A protein surface that mixes charged and nonpolar side chains poses a double problem. A binder must cover the nonpolar patches, yet offer a partner to each charge it shields from water. The largely helical site considered here, on a bacterial cytochrome c, is such a surface, and the binder is an antibody Fv. All structures and outcomes below come from computed models of the complex, not from measurement.

Target: MKSAKLKSLKLQSVKSFGLIALTALALTACGDKAPAGASSATSPDVKARQDLMQDWRAANDILKGMMENPANFDAATFKEQAEFISGSTVQMWTHFNDANAKGDSQDAVWSDAAGFQTKKDEFDAATQNLVAVAATAQSADDVHTAFGAMAENCGSCHKVYKK

Starting Fv: VH: QVQLVQSGAEVKKPGSSVKVSCKASGYTGRLNAIHWVRQAPGQGLEWMGIIYIDLNDAYYNQRFKGRVTITADESTSTAYMELSSLRSEDTAVYYCARKDNPDSGLAYWGQGTLVTVSS VL: DIVMTQTPLSLSVTPGQPASISCRSSQSLDDDFWGTDLHWYLQKPGQSPQLLIYKVSDRASGVPDRFSGSGSGTDFTLKISRVEAEDVGVYYCMQGKPTSSTFGQGTKLEIK

Folding the sequences together gives this model.
């Protein structure tokens, strides 16, 4: 039963829903007002970060639920959600390239690029380790430390780089 | 645009079971999660469990100890809550609910399904 | 299992006056990464519950700014700066842990 769900979790929901085409049309109609800071809620990078962060939250909720109630541990589901987070980090980081698309991000994301890069690298490593541990895990105890490390890297990054 | 539509009211005898449906429409995102909450007459809200429709994975309030089974049919975006070995104290309105997004509270609620268990 | 305790359980308020409802959890709800999943709901007579406040202090869409939430750790408060007739109903806090959410007992607000 649970194994069949892996096919429905493909990145289909990550693709644009045609919304990007509508944003391109805005440039042809107005022309007289420079968009102040193109950092609006409709910025493609801001929306993409927000959407993916919500998908990460949903995945993390499942993982955290298994940590909080070990009787609910399901190895296939844990591995699948961990792989989703780790496998989408590259996509997440591409949405921080434009310093004008700040959204809820602190200026330090771009003014302290080296510090931000360190946090990205630490998170990437933590998620890769979580996937590696999850590959053979049979219980919540087997993944508890790796999950905690990922959670700590999320928290430390948000304290410095999120408003 | 998000709607949760539940099945109609039911009258049941003690010892039987009931299965309430909740059809979810208008949602987007990778994981669609439906919560079940009940409210006995004159009482407060009691969280029963959650199901991730996309995964058919359900998690339960321990208080129901195997009497509740929550399932889903992804093809119809419908969640089901089945409560077995019904007793008179299971008389309640049963709600399904969902978040607007994973960071929100339960922003959308079904209309409720009254289940009456009479001896 | 996290127990949520509301006080008072019943509140009678003159229109235009403030109201305050307390919610206390048996464990800290602090979370550095995802924020604190402490939510408030209003159930008006004969209706389904409606989301009022999420994440301690964020107002749901359409909720008037006379409603505010605050708190951290184990202690949370919902305030209504000026109670109006449409505010009658039962208020619930909820801790929203992903697979083990719990509600408070509810606080019935009436107009006197």

The prefixes H: and L: mark the antibody's heavy and light chains, each numbered sequentially, and residues without a prefix are the target's. Each mutant is compared with the parent, the best design up to that point.

## Mutant 1: H:Leu55 and L:Asp37

H:L55F + L:D37N greatly reduces predicted binding. In the parent, H:Leu55 grazes Ile62, Thr77 and their neighbours, while L:Asp37 forms a salt bridge with Arg57. The mutant has no reliable pose. Added bulk, lost charge or both could be responsible.

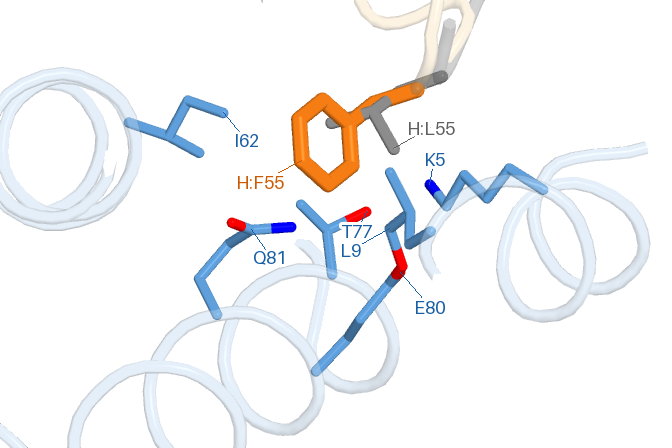
H:L55F overlaid on the parent's pose near Ile62, Thr77, Glu80 and Gln81, with the old side chain gray, the new one orange and target residues blue. The close-ups each come from a single predicted structure, whose polar contacts are dashed; the text follows the consensus of the predictions, so the two can differ.

## Mutant 2: H:Asp103

H:D103E leaves predicted binding essentially unchanged, and the parent is retained. The aspartate in CDR-H3 pairs with Arg57, whereas the longer glutamate only brushes it. This particular salt bridge therefore seems to contribute little.

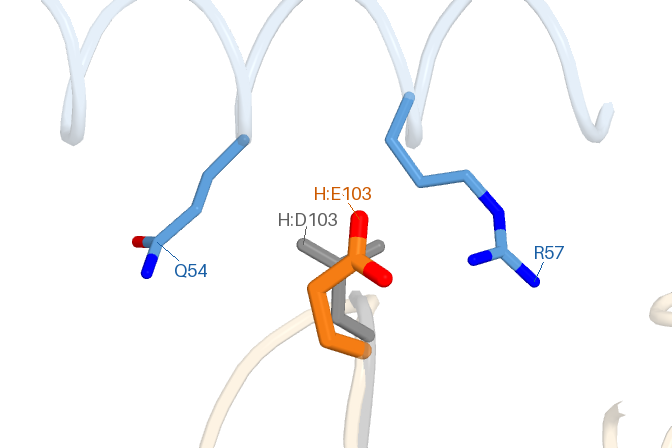
H:D103E beside Gln54 and Arg57.

## Mutant 3: L:Phe33

L:F33K is predicted to destabilize the complex severely. The CDR-L1 phenylalanine lies against Cys154, Gly155 and His158, with a backbone hydrogen bond to the histidine. With lysine, the Fv cannot be placed with confidence. A flexible, charged chain is probably a poor substitute for a flat nonpolar ring here.

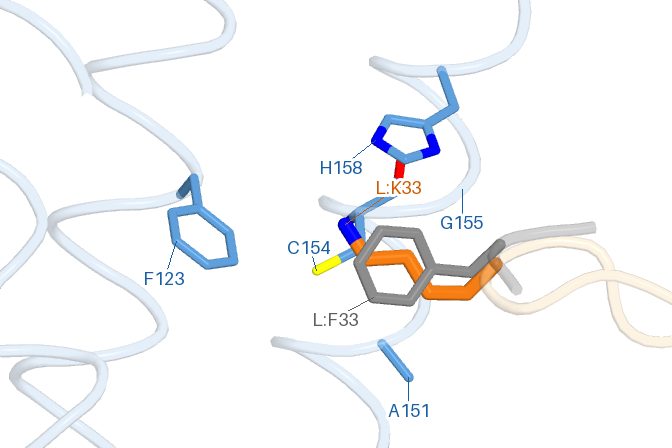
L:F33K overlaid on the parent's pose near Cys154, Gly155 and His158.

## Mutant 4: H:Tyr52

The H:Y52I mutant is predicted to bind far worse. The CDR-H2 tyrosine rests on Ile62, and no dependable arrangement emerges once it is replaced. Isoleucine is hydrophobic, which suggests that the position also needs the reach or shape of the ring.

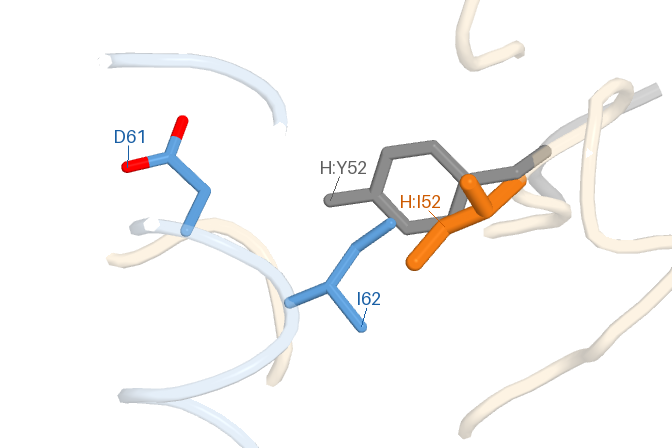
H:Y52I overlaid on the parent's pose beside Asp61 and Ile62.

## Mutant 5: H:Leu31

H:L31I improves predicted binding, and this mutant becomes the parent. Leucine in CDR-H1 contacts Ala58, while isoleucine, branched nearer the backbone, also meets Ile62. The pose shifts so that H:Leu55 settles on Ile62, H:Tyr59 meets Gly65 and H:Ala58 makes a backbone hydrogen bond to Asn72. H:Asp57 also moves clear of the like-charged Asp74. The gain plausibly reflects better seating of the heavy chain as a whole.

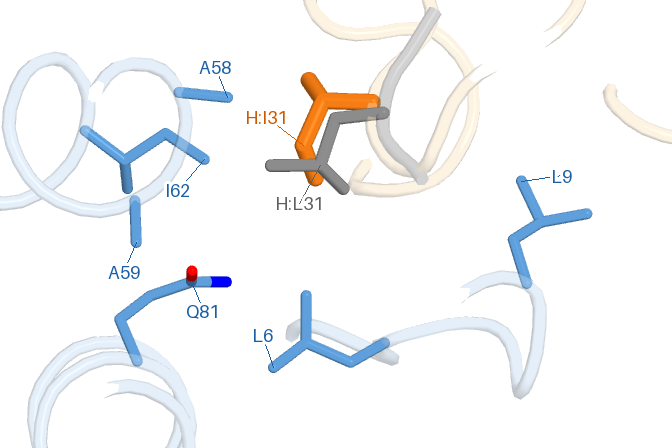
H:L31I with Ala58, Ala59, Ile62 and Gln81.

## Mutant 6: L:Asp37

With L:D37E, predicted binding falls sharply. The parent's CDR-L1 aspartate pairs with Arg57, but the mutant yields no trustworthy pose. Since the charge is conserved, the extra methylene probably spoils the geometry. The same exchange is tolerated at H:Asp103, so partners of one arginine need not be equally adaptable.

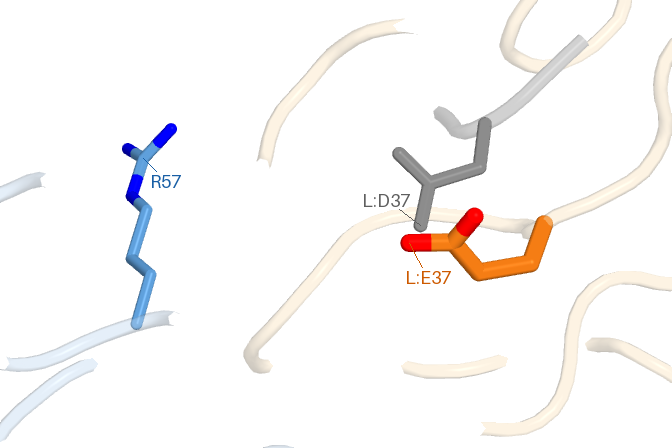
L:D37E beside Arg57.

## Mutant 7: H:Asn56 and L:Trp34

H:N56E + L:W34Y reduces predicted binding. The CDR-L1 tryptophan covers Met53, Trp56, Arg57 and Asn60. Tyrosine, in a shifted pose, leaves Met53 and Trp56 for more polar surroundings, with hydrogen bonds to Arg57, Asn60 and Asp61. L:Phe33 loses its backbone bond to His158, and H:Asp57 again approaches Asp74. The new hydrogen bonds may not repay the lost nonpolar contact, although H:N56E could contribute despite having no steady contact before or after.

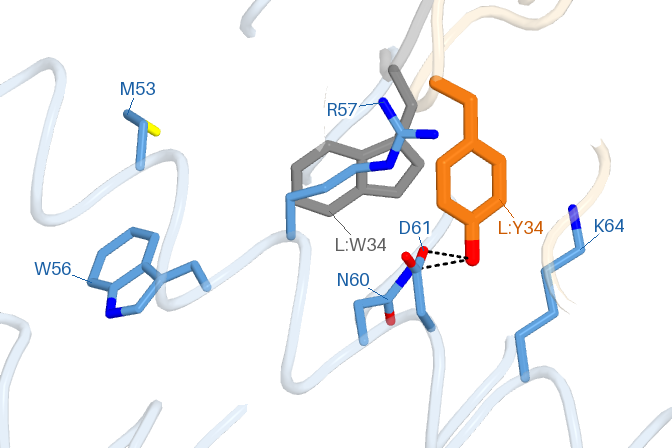
L:W34Y among Met53, Trp56, Arg57, Asn60, Asp61 and Lys64.

## Mutant 8: H:Arg30

A large loss of binding is predicted for H:R30K. The CDR-H1 arginine lies against Leu6, Asp55 and Phe84 and hydrogen-bonds to Gln81, whereas the mutant's placement is uncertain. Lysine keeps the charge but lacks the planar guanidinium group, whose shape and hydrogen bonding appear to matter.

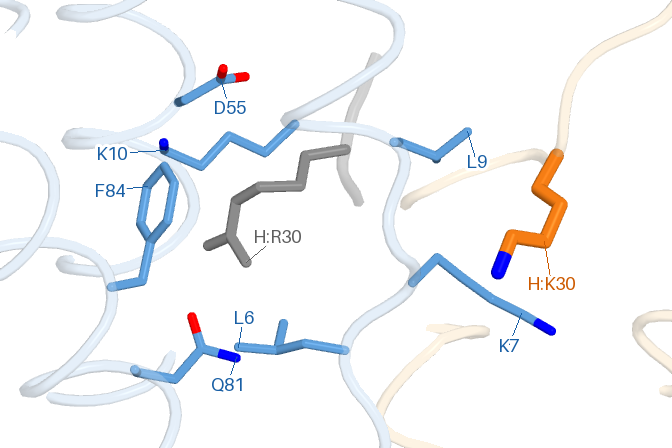
H:R30K overlaid on the parent's pose near Leu6, Asp55, Gln81 and Phe84.

## Mutant 9: L:Phe33

L:F33H strongly reduces predicted binding. Phenylalanine in this parent touches Met53 as well as Cys154, Gly155 and His158, and histidine gives no well-defined complex. Taken with the lysine mutant, this suggests a need for nonpolar surface that a smaller, polar ring cannot meet.

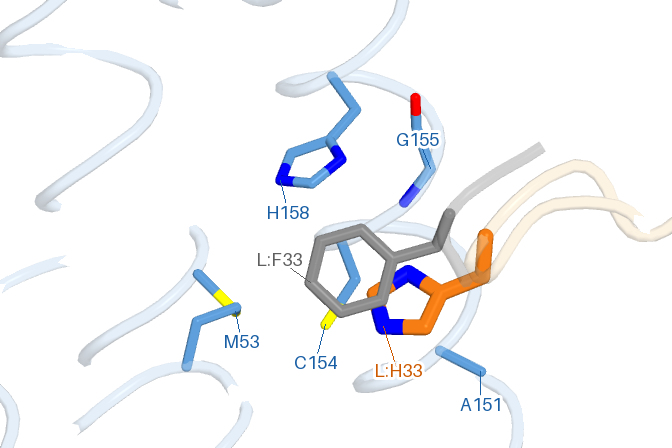
L:F33H overlaid on the parent's pose near Met53, Cys154, Gly155 and His158.

## Mutant 10: L:Asp31 and L:Asp37

L:D31N + L:D37I is predicted to destabilize the complex greatly. In the parent, L:Asp31 only skims Lys64, while L:Asp37 holds its salt bridge to Arg57. No reliable pose remains with both charges removed. Loss of the bridge is the likelier cause, given the sensitivity of L:Asp37, but the effects are not separated.

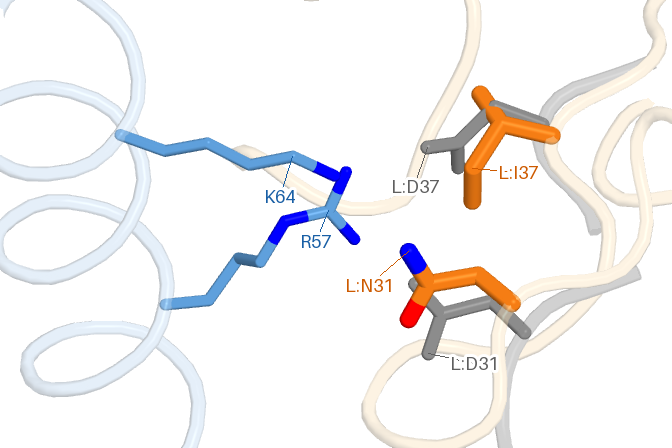
L:D31N + L:D37I overlaid on the parent's pose beside Arg57 and Lys64.

## Mutant 11: L:Asp58

Predicted binding is much reduced by L:D58N. Neither residue at this CDR-L2 position makes steady contact with the target. Yet the pose shifts, H:Ala58 loses its bond to Asn72, and H:Tyr59 leaves Gly65 and Asn69. An indirect effect of the lost charge is possible, but local contacts offer no explanation.

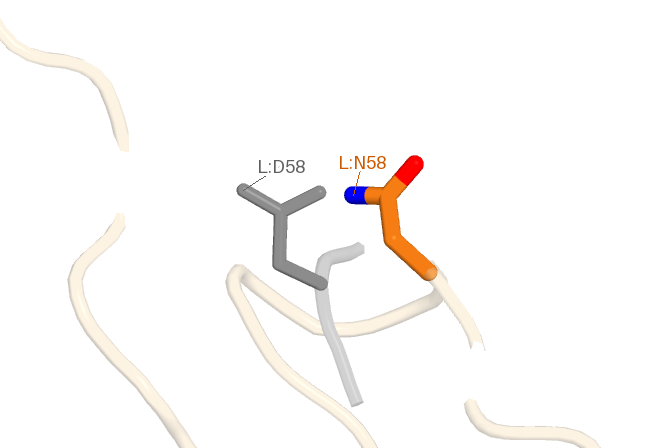
L:D58N, with no target residue close enough to be drawn.

## Mutant 12: H:Asp57

H:D57L is predicted to stabilize the complex and is carried forward. The CDR-H2 aspartate hydrogen-bonds to Asn72, whereas leucine lightly touches Ile62, Met66 and Asn72. As the pose adjusts, H:Tyr59 gains a hydrogen bond to the backbone of Met66. Leucine probably suits this partly nonpolar patch because it sheds water more cheaply than a carboxylate does.

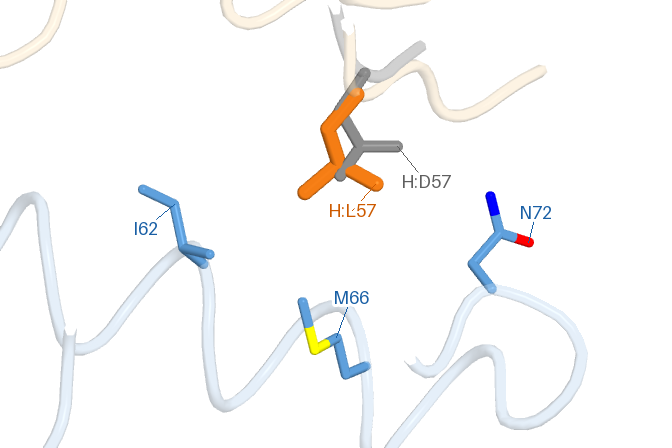
H:D57L with Ile62, Met66 and Asn72.

## Mutant 13: H:Arg30 and H:Leu55

The H:R30K + H:L55V mutant is predicted to bind far worse. In the altered pose, lysine merely grazes Gln12, giving up arginine's contacts with Asp55, Gln81 and Phe84. Valine meets Thr77, where leucine rests on Ile62. H:R30K is damaging alone in mutant 8 and may suffice here, so the effect of valine is unresolved.

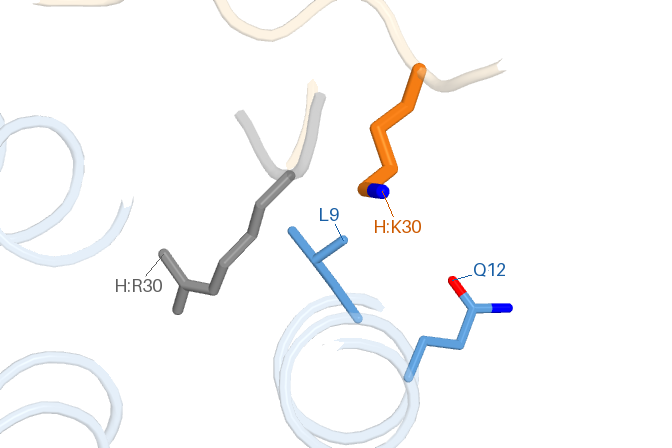
H:R30K near Leu9 and Gln12, with the parent overlaid on the mutant's pose.

## Mutant 14: H:Gly29 and H:Asp100

H:G29S + H:D100K improves predicted binding, and both substitutions enter the parent. Neither position contacts the target steadily, before or after. Nearby, however, H:Arg30 gains a hydrogen bond to the backbone of Asp55 and H:Asp103 gains hydrogen bonds to Gln54, while H:Tyr59 loses its bond to Met66. The substitutions may act by adjusting CDR-H1 and CDR-H3, though neither can be credited alone.

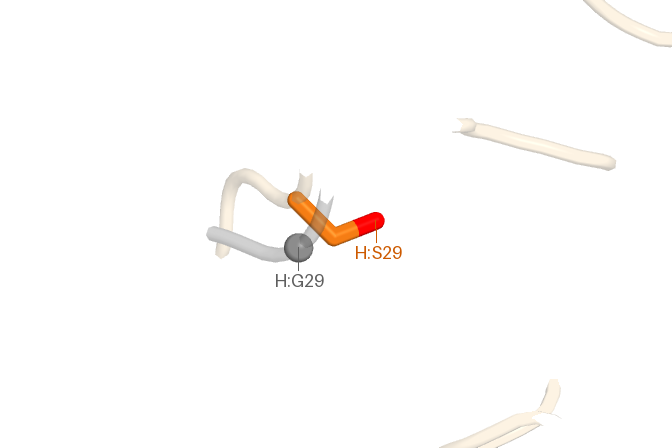
H:G29S, with no target residue within drawing range.

## Mutant 15: H:Arg30

H:R30E causes a steep drop in predicted binding. Arginine bonds to Gln81 and the Asp55 backbone while resting on Phe84, and the mutant has no convincing pose. Glutamate cannot donate those hydrogen bonds and would bring negative charge near Asp55. Since lysine also fares badly, the preference appears to be for arginine itself.

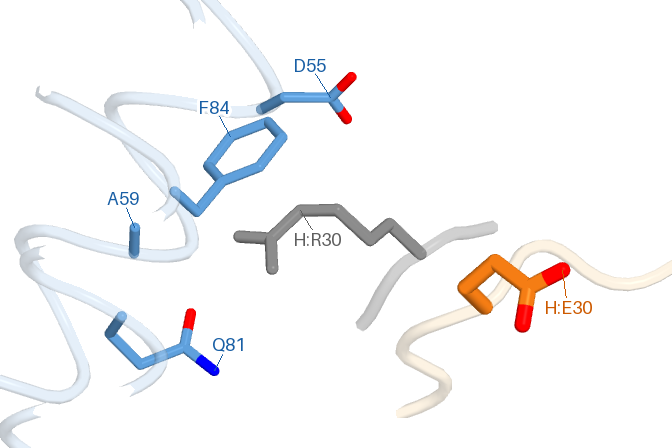
H:R30E overlaid on the parent's pose near Asp55, Ala59, Gln81 and Phe84.

## Mutant 16: H:Ile31 and H:Asn56

H:I31Y + H:N56G is predicted to destabilize the complex. Isoleucine spans Ala58 and Ile62, but tyrosine keeps only Ala58. The pose shifts, and although H:Arg30 gains some packing, its bond to Asp55 disappears, as do those from H:Asp103 to Gln54. The ring may be too bulky here, and the glycine, which like the asparagine makes no steady contact, may loosen CDR-H2.

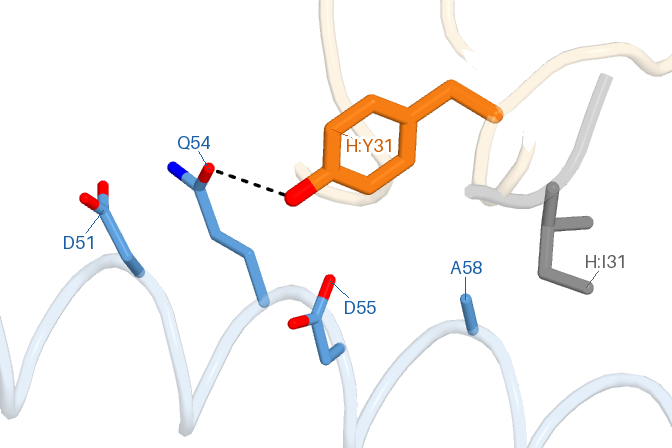
H:I31Y near Gln54, Asp55 and Ala58, with the parent overlaid on the mutant's pose.

## Mutant 17: H:Ser29 and L:Asp58

Predicted binding is reduced by H:S29G + L:D58N. Neither position has a steady target contact in either design. The hydrogen bonds from H:Arg30 to Asp55 and from H:Asp103 to Gln54 are lost, and H:Lys99 nears the like-charged Arg57, although L:Phe33 regains contact with Met53 and its bond to His158. Because L:D58N is harmful alone in mutant 11, this result does not establish the value of the serine.

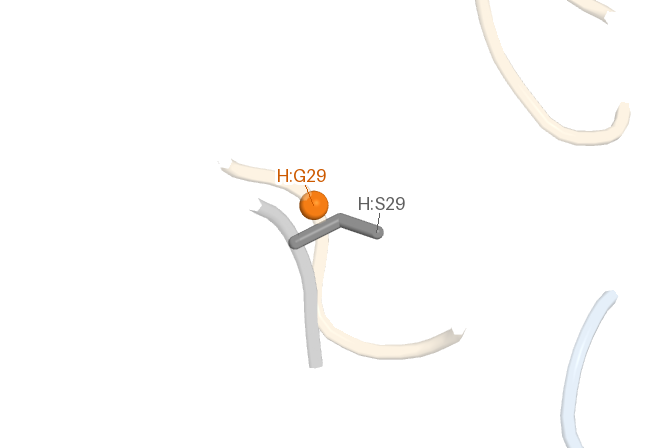
H:S29G, with no target residue near enough to show.

## What the site asks of a binder

The best design is mutant 14, which carries H:G29S + H:L31I + H:D57L + H:D100K. It is predicted to bind far better than the starting Fv, and its interface is modelled with confidence.

Final Fv: VH: QVQLVQSGAEVKKPGSSVKVSCKASGYTSRINAIHWVRQAPGQGLEWMGIIYIDLNLAYYNQRFKGRVTITADESTSTAYMELSSLRSEDTAVYYCARKKNPDSGLAYWGQGTLVTVSS VL: DIVMTQTPLSLSVTPGQPASISCRSSQSLDDDFWGTDLHWYLQKPGQSPQLLIYKVSDRASGVPDRFSGSGSGTDFTLKISRVEAEDVGVYYCMQGKPTSSTFGQGTKLEIK

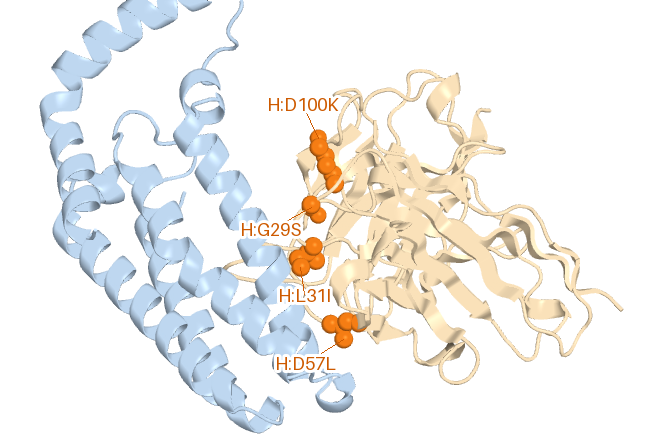
The final complex, with the target pale blue, the binder pale orange and the side chains that differ from the start as orange spheres.

On the heavy chain, the predictions favor H:Arg30, whose side chain serves Asp55, Gln81 and Phe84 together. Around Ile62 they favor nonpolar surface of the right shape, supplied by the branched H:Ile31 and the ring of H:Tyr52, with H:Leu55 alongside and the uncharged H:Leu57 at the margin. CDR-H3 covers Gln54 and Arg57, and H:Asp103 tolerates exchange for glutamate in the starting Fv.

On the light chain, they favor the short carboxylate of L:Asp37 opposite Arg57 and the nonpolar ring of L:Phe33 against Cys154 and His158. L:Trp34 over Met53 also seems worth keeping, though it is never varied alone, and L:Asp58 is preferred to asparagine despite making no steady contact.

The models argue against lysine or glutamate in place of H:Arg30, polar replacements for L:Phe33, isoleucine for H:Tyr52, and lengthening or, probably, neutralizing L:Asp37. At these positions, matching the charge or general character of a side chain appears insufficient unless its length and shape also fit.